Reshaping a nanobody against a PIN-like protein

The starting design was a 121-residue nanobody, modelled against a largely helical patch on a DUF5615 family PIN-like protein from Truepera sp. All structures and outcomes here are computed predictions about the interface, and none was checked by experiment.

Target sequence: MKFLTDEHIPPALLRGLLRERPKLDIAEVRKAGLVGKPDPLILERAAAEGRILITRDVSTMPDYAYARVKAGLPMPGVFIWRRKASIGEVLASLLLITAVSQEEEWDQQVIYVPLD

Starting nanobody: QVQLQESGGGLVQAGGSLRLSCAASGRTFDERLLGWFRQAPGKEREFVAAIGVDPDRINYADSVKGRFTISRDNAKNTVYLQMNSLKPEDTAVYYCAAIVKDDYGRYHMYWGQGTQVTVSS

The predicted pose of the binder on its target:
């Protein structure tokens, strides 16, 4: 699985994922020069690189992701960090998902984490 | 709704073995991802093992590889964790977890109540 994380994802989440999944390919918006870019550009970069987006943007990102799906554009998946969710809860969901699911299972989907 | 019930925990001496079971009840959804987590006192919950819908999709935490084996019996809606060569560091409450897709395509994560495993030196 390949991920892109937005700048508001805590480093502790990335460390927790990589501790258990050291071969995960995680790109960060900050390191990719995407800080301050509009949501549609972030989604386009994620799609171009085949990356599932992990984001804390519960407000506008879901609508832009759904718009890509409706338009028939590539969208490898989006995981939305639920407001008020703890790192531990989000990490548990992602650790189970990444352990045993395949990348294509999340294609075109917007998923809120932790799963409830 | 899905309810998960762990069993098989207890007190065991180092080097011993235990087999944990997690039985699922209630409505069974398509495509379940199943796993075991554990939490020692004062520590964060940590991943132990997971098994996918396809039983060839299995993953273990490095700390348990070669000692623990996860398996599932779909006919009984049950996941197992065979724990061998137990160490005092394995002492924790063990939680079963399941990710299940409902009839509307939404994903849910369910947790069991936990079973205590205590490994004495």
């Amino acid at each position: 699985m390949k991920f892109l994380t937005d700048e508001h994802i805590p480093p502790a989440l990335l460390r927790g994922l990589l501790r258990e999944r050291p071969k995960l390919d995680i790109a960060e918006v900050r390191k990719a020069g995407l800080v301050g870019k509009p949501d549609p550009l972030i989604l386009e970069r994620a799609a171009a690189e085949g990356r599932i987006l992990i984001t804390r943007d519960v407000s506008t990102m879901p609508d832009y992701a759904y718009a890509r799906v409706k338009a028939g554009l590539p969208m490898p998946g989006v995981f939305i960090w639920r407001r008020k969710a703890s790192i531990g809860e989000v990490l548990a969901s992602l650790l189970l998902i990444t352990a045993v699911s395949q990348e294509e299972e999340w294609d075109q989907q917007v998923i809120y984490v932790p799963l409830d | 709704q899905v309810q998960l019930q762990e069993s098989g925990g207890g007190l065991v001496q180092a080097g011993g073995s235990l087999r944990l079971s997690c039985a699922a009840s209630g409505r069974t959804f398509d495509e379940r991802l199943l796993g075991w987590f554990r939490q020692a006192p004062g520590k964060e919950r940590e991943f132990v093992a997971a098994i996918g819908v396809d039983p060839d999709r299995i993953n273990y935490a490095d700390s348990v590889k070669g000692r623990f084996t996860i398996s599932r019996d779909n006919a009984k809606n049950t996941v197992y964790l065979q724990m061998n060569s137990l160490k005092p560091e394995d002492t924790a409450v063990y939680y079963c977890a399941a990710i299940v897709k409902d009839d509307y395509g939404r994903y849910h994560m369910y947790w069991g109540q936990g079973t205590q495993v205590t490994v004495s030196s």

Residues are numbered sequentially along each chain, not by an antibody scheme. The nanobody's framework lay against the target, with F37 and W111 on target A92, and F47 on target E20, R21, L95 and A99. L33 from CDR1 joined A50 and R57 from CDR2 around target V100, while N59 met target A99. In CDR3, I99, Y107 and M109 gathered around target L115, and H108 hydrogen-bonded to the backbone of target D116.

The first mutant, I99L in CDR3, was predicted to destabilize the complex strongly. Leucine touched the same target residues as isoleucine, L96, I97 and L115, but packing was lost elsewhere: binder A50 on target V100, binder Y107 on target I111, and binder H108 on target D116. Moving the side chain's branch point may have shifted how the nanobody sat.

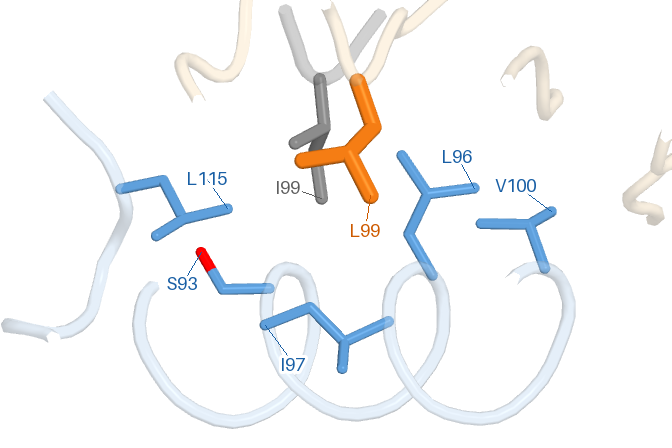
I99L beside target L96, I97 and L115, with the old side chain in gray, the new one in orange and target residues in blue. Throughout, dashed lines are the polar contacts of just the one model drawn; the discussion ignores those that don't recur across predictions.

Y107G, also in CDR3, was computed to be unfavorable. The tyrosine had rested against target W106, I111 and L115, whereas glycine only grazed I111 and L115, and binder F47 lost its contact with target R21. Removing the ring probably left a hydrophobic patch uncovered.

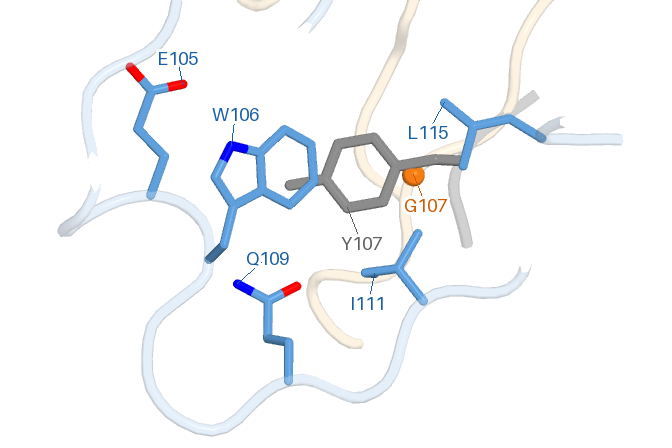
Y107G with target W106, I111 and L115.

In CDR2, R57F was computed to be highly unfavorable. Phenylalanine kept the packing on target V100 and Q102 and added S101, but could not reproduce arginine's hydrogen bond to the V100 backbone. Binder N59 gained a bond to the backbone of target A99, while binder F47 left target R21. A polar side chain may suit this site better than a nonpolar ring.

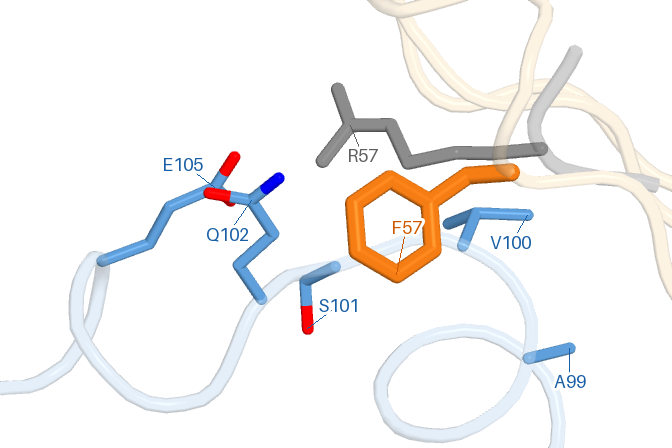
R57F near target V100, S101 and Q102.

Y107H left the predicted stability about the same, so the starting design remained the running best. Histidine held on to target W106 and L115 while giving up I111, which suggests that the I111 contact was dispensable.

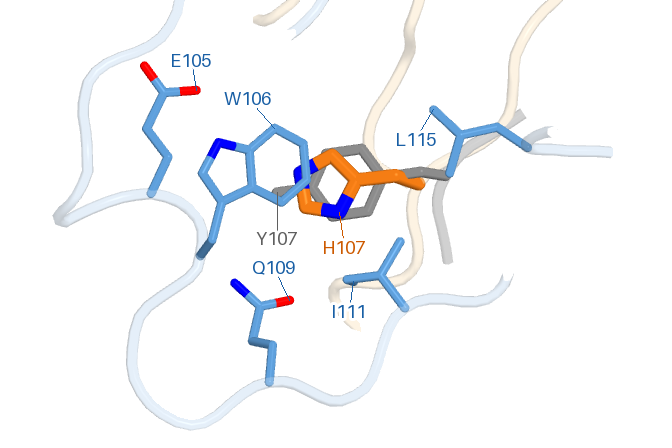
Y107H alongside target W106, I111 and L115.

The pair R57N and Y107R was computed to be roughly neutral and was not kept. Asparagine preserved the hydrogen bond to the target's V100 backbone but no longer reached Q102. Arginine at 107 lay against target W106 and L115, lost I111, and hydrogen-bonded to Q109 and the E105 backbone. Those added bonds brought the pair no net gain.

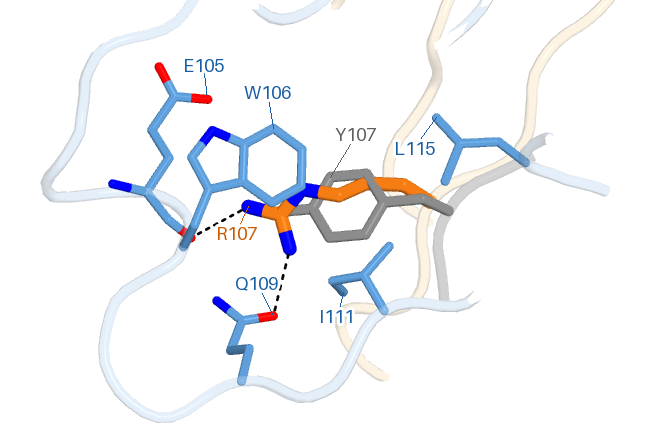
Y107R with target E105, W106, Q109 and L115.

Combining R57N, Y107H and M109R was predicted to destabilize the complex severely, and no reliable binding pose emerged. Binder M109 had packed against target S93 and L115, so a charge there may have been poorly accommodated. The other substitutions had appeared in neutral mutants, making M109R the natural suspect, although it was never tested alone.

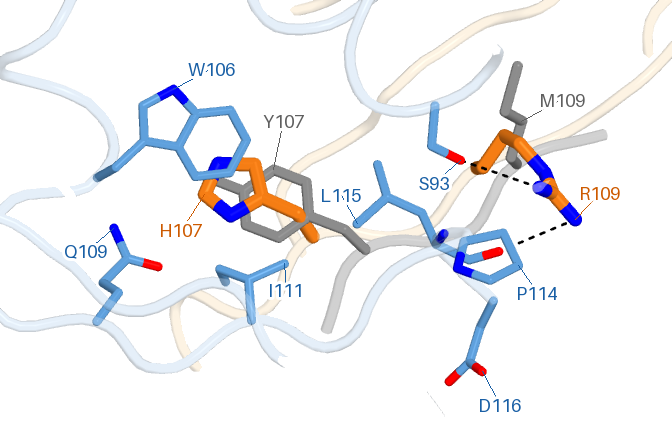
Y107H and M109R among target S93, W106, L115 and D116.

I58T in CDR2 was computed to be favorable, and this mutant became the running best. Threonine is smaller and more polar than isoleucine, but both only brushed target V100, and neighboring binder R57 stopped packing against that valine. The contacts do not explain the gain.

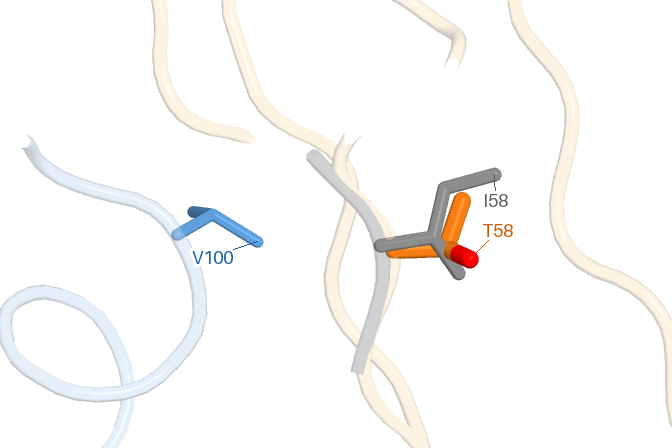
I58T next to target V100.

On that background, G35W at the end of CDR1 was predicted to be strongly destabilizing. Glycine had made only glancing contact with target L96, and the mutant could not be placed with confidence. There was probably too little room for a tryptophan where there had been no side chain.

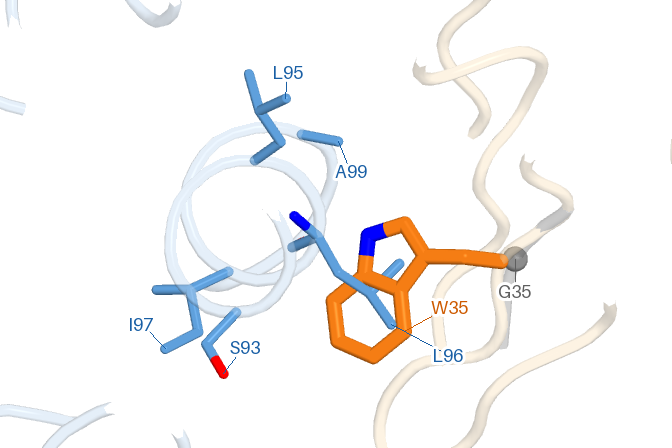
G35W overlaid on the earlier design's pose, near target L95, L96 and I97.

A CDR1 mutant carrying E31P, L34F and G35T was computed to be very unfavorable, with no dependable pose. Binder E31 had lacked a steady target contact, and L34 and G35 had only skimmed target L96. Added bulk or a proline-constrained backbone could have been responsible, but their effects cannot be separated.

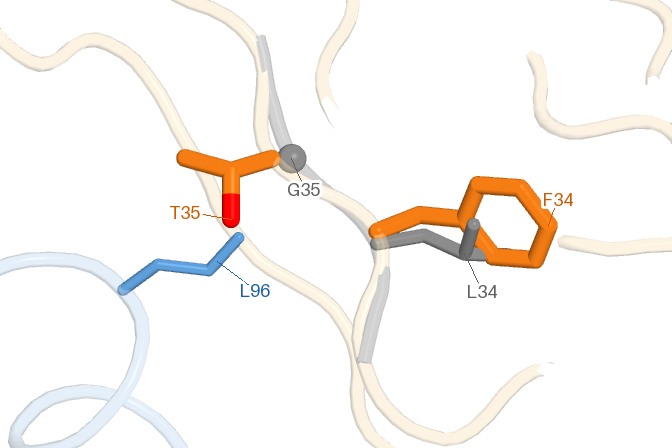
G35T and L34F overlaid on the earlier design's pose, with target L96.

Together, E31K in CDR1 and V53P in CDR2 were predicted to stabilize the complex, and both joined I58T in the running best. Neither position touched the target consistently before or after, although binder R57 regained its packing on target V100. The charge reversal or a stiffer CDR2 may have helped indirectly, but neither substitution can be credited alone.

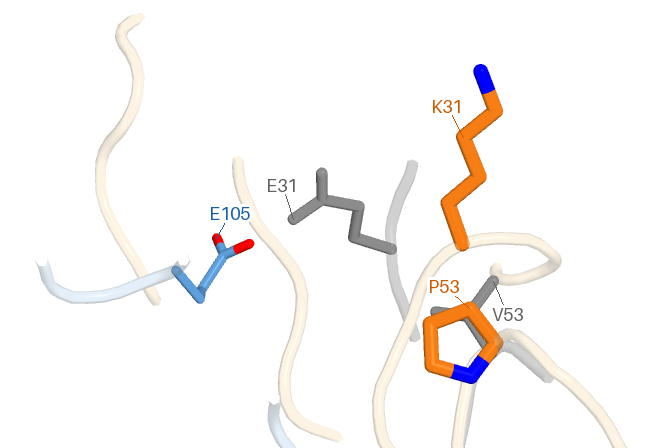
E31K and V53P shown with target E105.

L33Y, G35V and Y107W in combination were computed to be highly unfavorable. In the running best, binder L33 packed against target V100 and S101, while binder Y107 covered target E105, W106, I111 and L115 and hydrogen-bonded to E105. The mutant had no trustworthy pose to compare. Each substitution added bulk, so crowding is plausible, perhaps at position 35, where the earlier replacements had also accompanied poor outcomes.

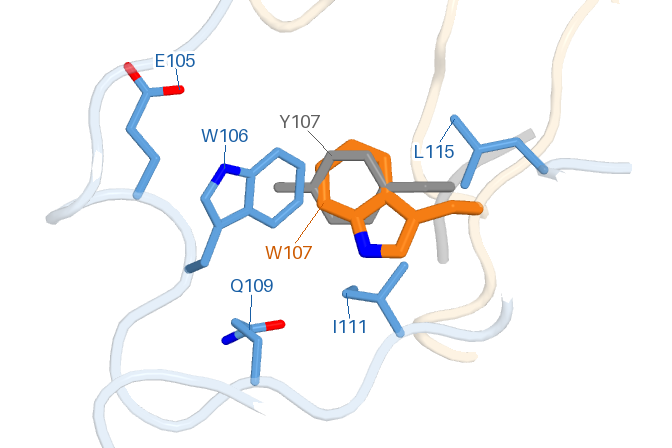
Y107W beside target E105, W106, I111 and L115.

I99F was predicted to destabilize the complex markedly. The ring retained target L96 and I97 and reached S93, W106 and V113, but lost L115. Contacts also shifted elsewhere: among other changes, binder R57 came off target V100 and binder Y107 lost its hydrogen bond to target E105. As with leucine, hydrophobicity was not enough, suggesting that this site depended on isoleucine's shape.

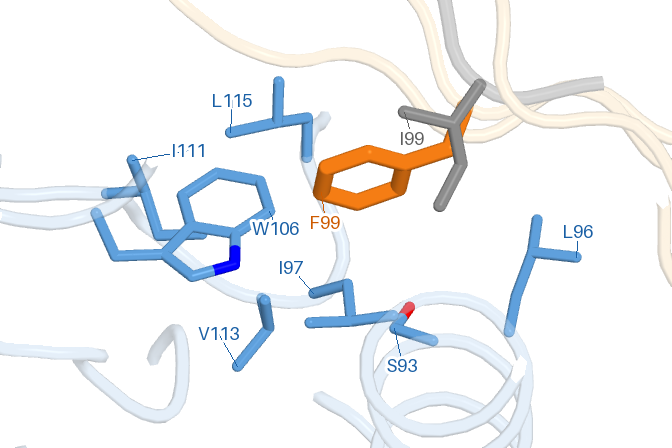
I99F among target S93, L96, I97, W106, V113 and L115.

The mutant with L33I, N59L and I99L was computed to be strongly unfavorable and yielded no convincing pose. Binder L33 had rested on target V100 and S101, N59 on target A99, and I99 on target L96, I97 and L115. I99L had been damaging alone and might account for the result, leaving the effects of the other substitutions unknown.

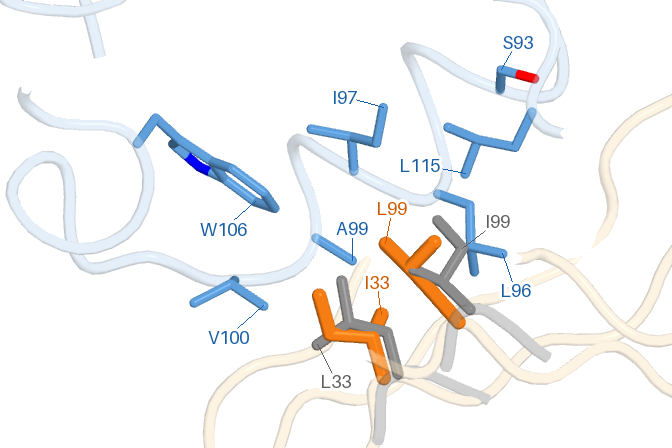
I99L and L33I with target L96, I97, V100 and L115.

For A50I in CDR2, the prediction was a large destabilization. Alanine's methyl group had sat directly against target V100, and with isoleucine the nanobody's placement became uncertain. The gap was probably too narrow for a larger side chain.

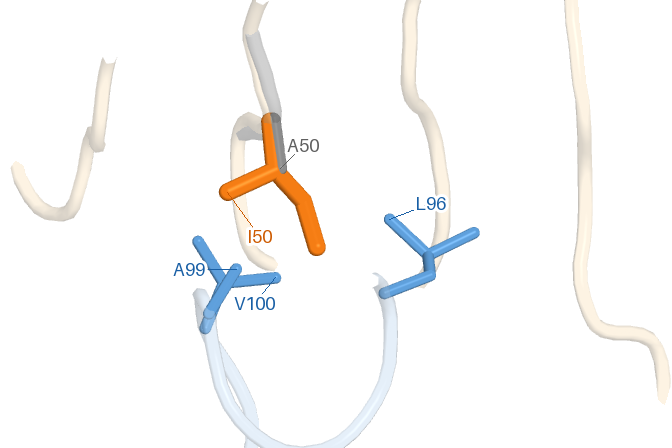
A50I overlaid on the earlier design's pose, near target L96, A99 and V100.

A50L was computed to be very unfavorable as well, again without a reliable pose. Leucine branches farther from the backbone than isoleucine, so the shared outcome points to size as the likely problem beside target V100.

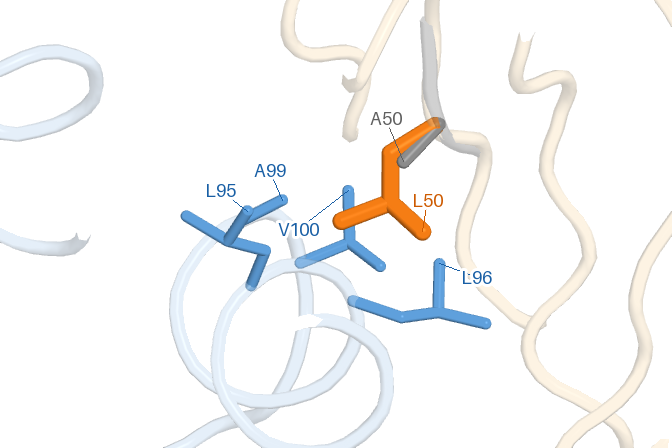
A50L overlaid on the earlier design's pose, with target L95, L96, A99 and V100.

R32W, R57N and Y107W, one in each CDR, were together predicted to stabilize the complex, and all were kept. Position 32 had no steady target contact as either residue. Binder R57 had by then only packed against target V100, whereas asparagine also hydrogen-bonded to its backbone. Tryptophan at 107 kept the packing on target E105, W106 and L115, lost I111, and exchanged the hydrogen bond to E105 for one to Q109. A short polar group and a broad ring with a hydrogen-bond donor plausibly suited these sites, though no mutant isolated their contributions. The result also suggests that Y107W alone did not explain the earlier poor outcome with L33Y and G35V.

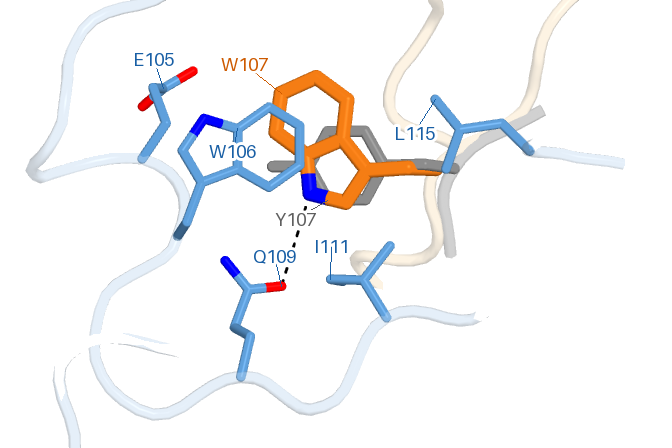
Y107W with target E105, W106, Q109 and L115.

That mutant was the best design overall, carrying E31K, R32W, V53P, R57N, I58T and Y107W. It was computed to be far more favorable than the start, with a confidently predicted interface.

Final nanobody: QVQLQESGGGLVQAGGSLRLSCAASGRTFDKWLLGWFRQAPGKEREFVAAIGPDPDNTNYADSVKGRFTISRDNAKNTVYLQMNSLKPEDTAVYYCAAIVKDDYGRWHMYWGQGTQVTVSS

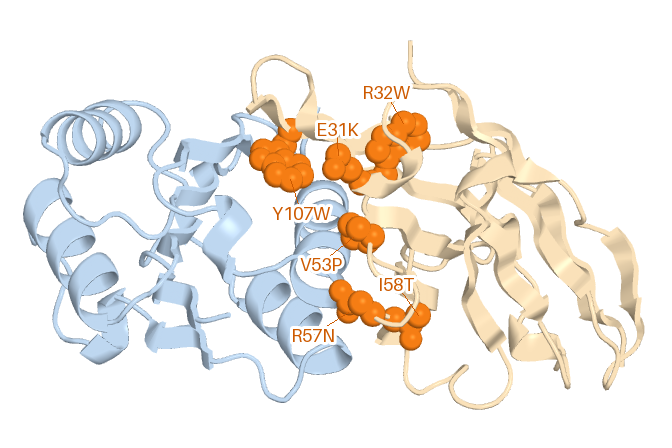
The whole final complex, with the target in pale blue, the binder in pale orange and the side chains that differ from the start as orange spheres.

The predictions favor a binder that closely fits the target's hydrophobic surface around L96, I97, V100 and L115. Binder L33, A50, I99 and M109 carry that core, supported by the framework aromatics F37, F47 and W111, by N59 on target A99, and by H108 on the target's D116 backbone. Position 99 appears to need isoleucine's shape, and positions 35 and 50 appear to need very small residues. Binder position 57 seems to suit a polar side chain that can reach the target's V100 backbone. Position 107 is more permissive, provided it covers target W106 and L115.

The changes to avoid are added bulk at binder positions 35 and 50, leucine or phenylalanine at 99, phenylalanine at 57, glycine at 107 and, less certainly, a charge at 109. Every favorable mutant left the core residues alone and included a substitution with little or no target contact, so the predictions also favor exploring the loops around the interface.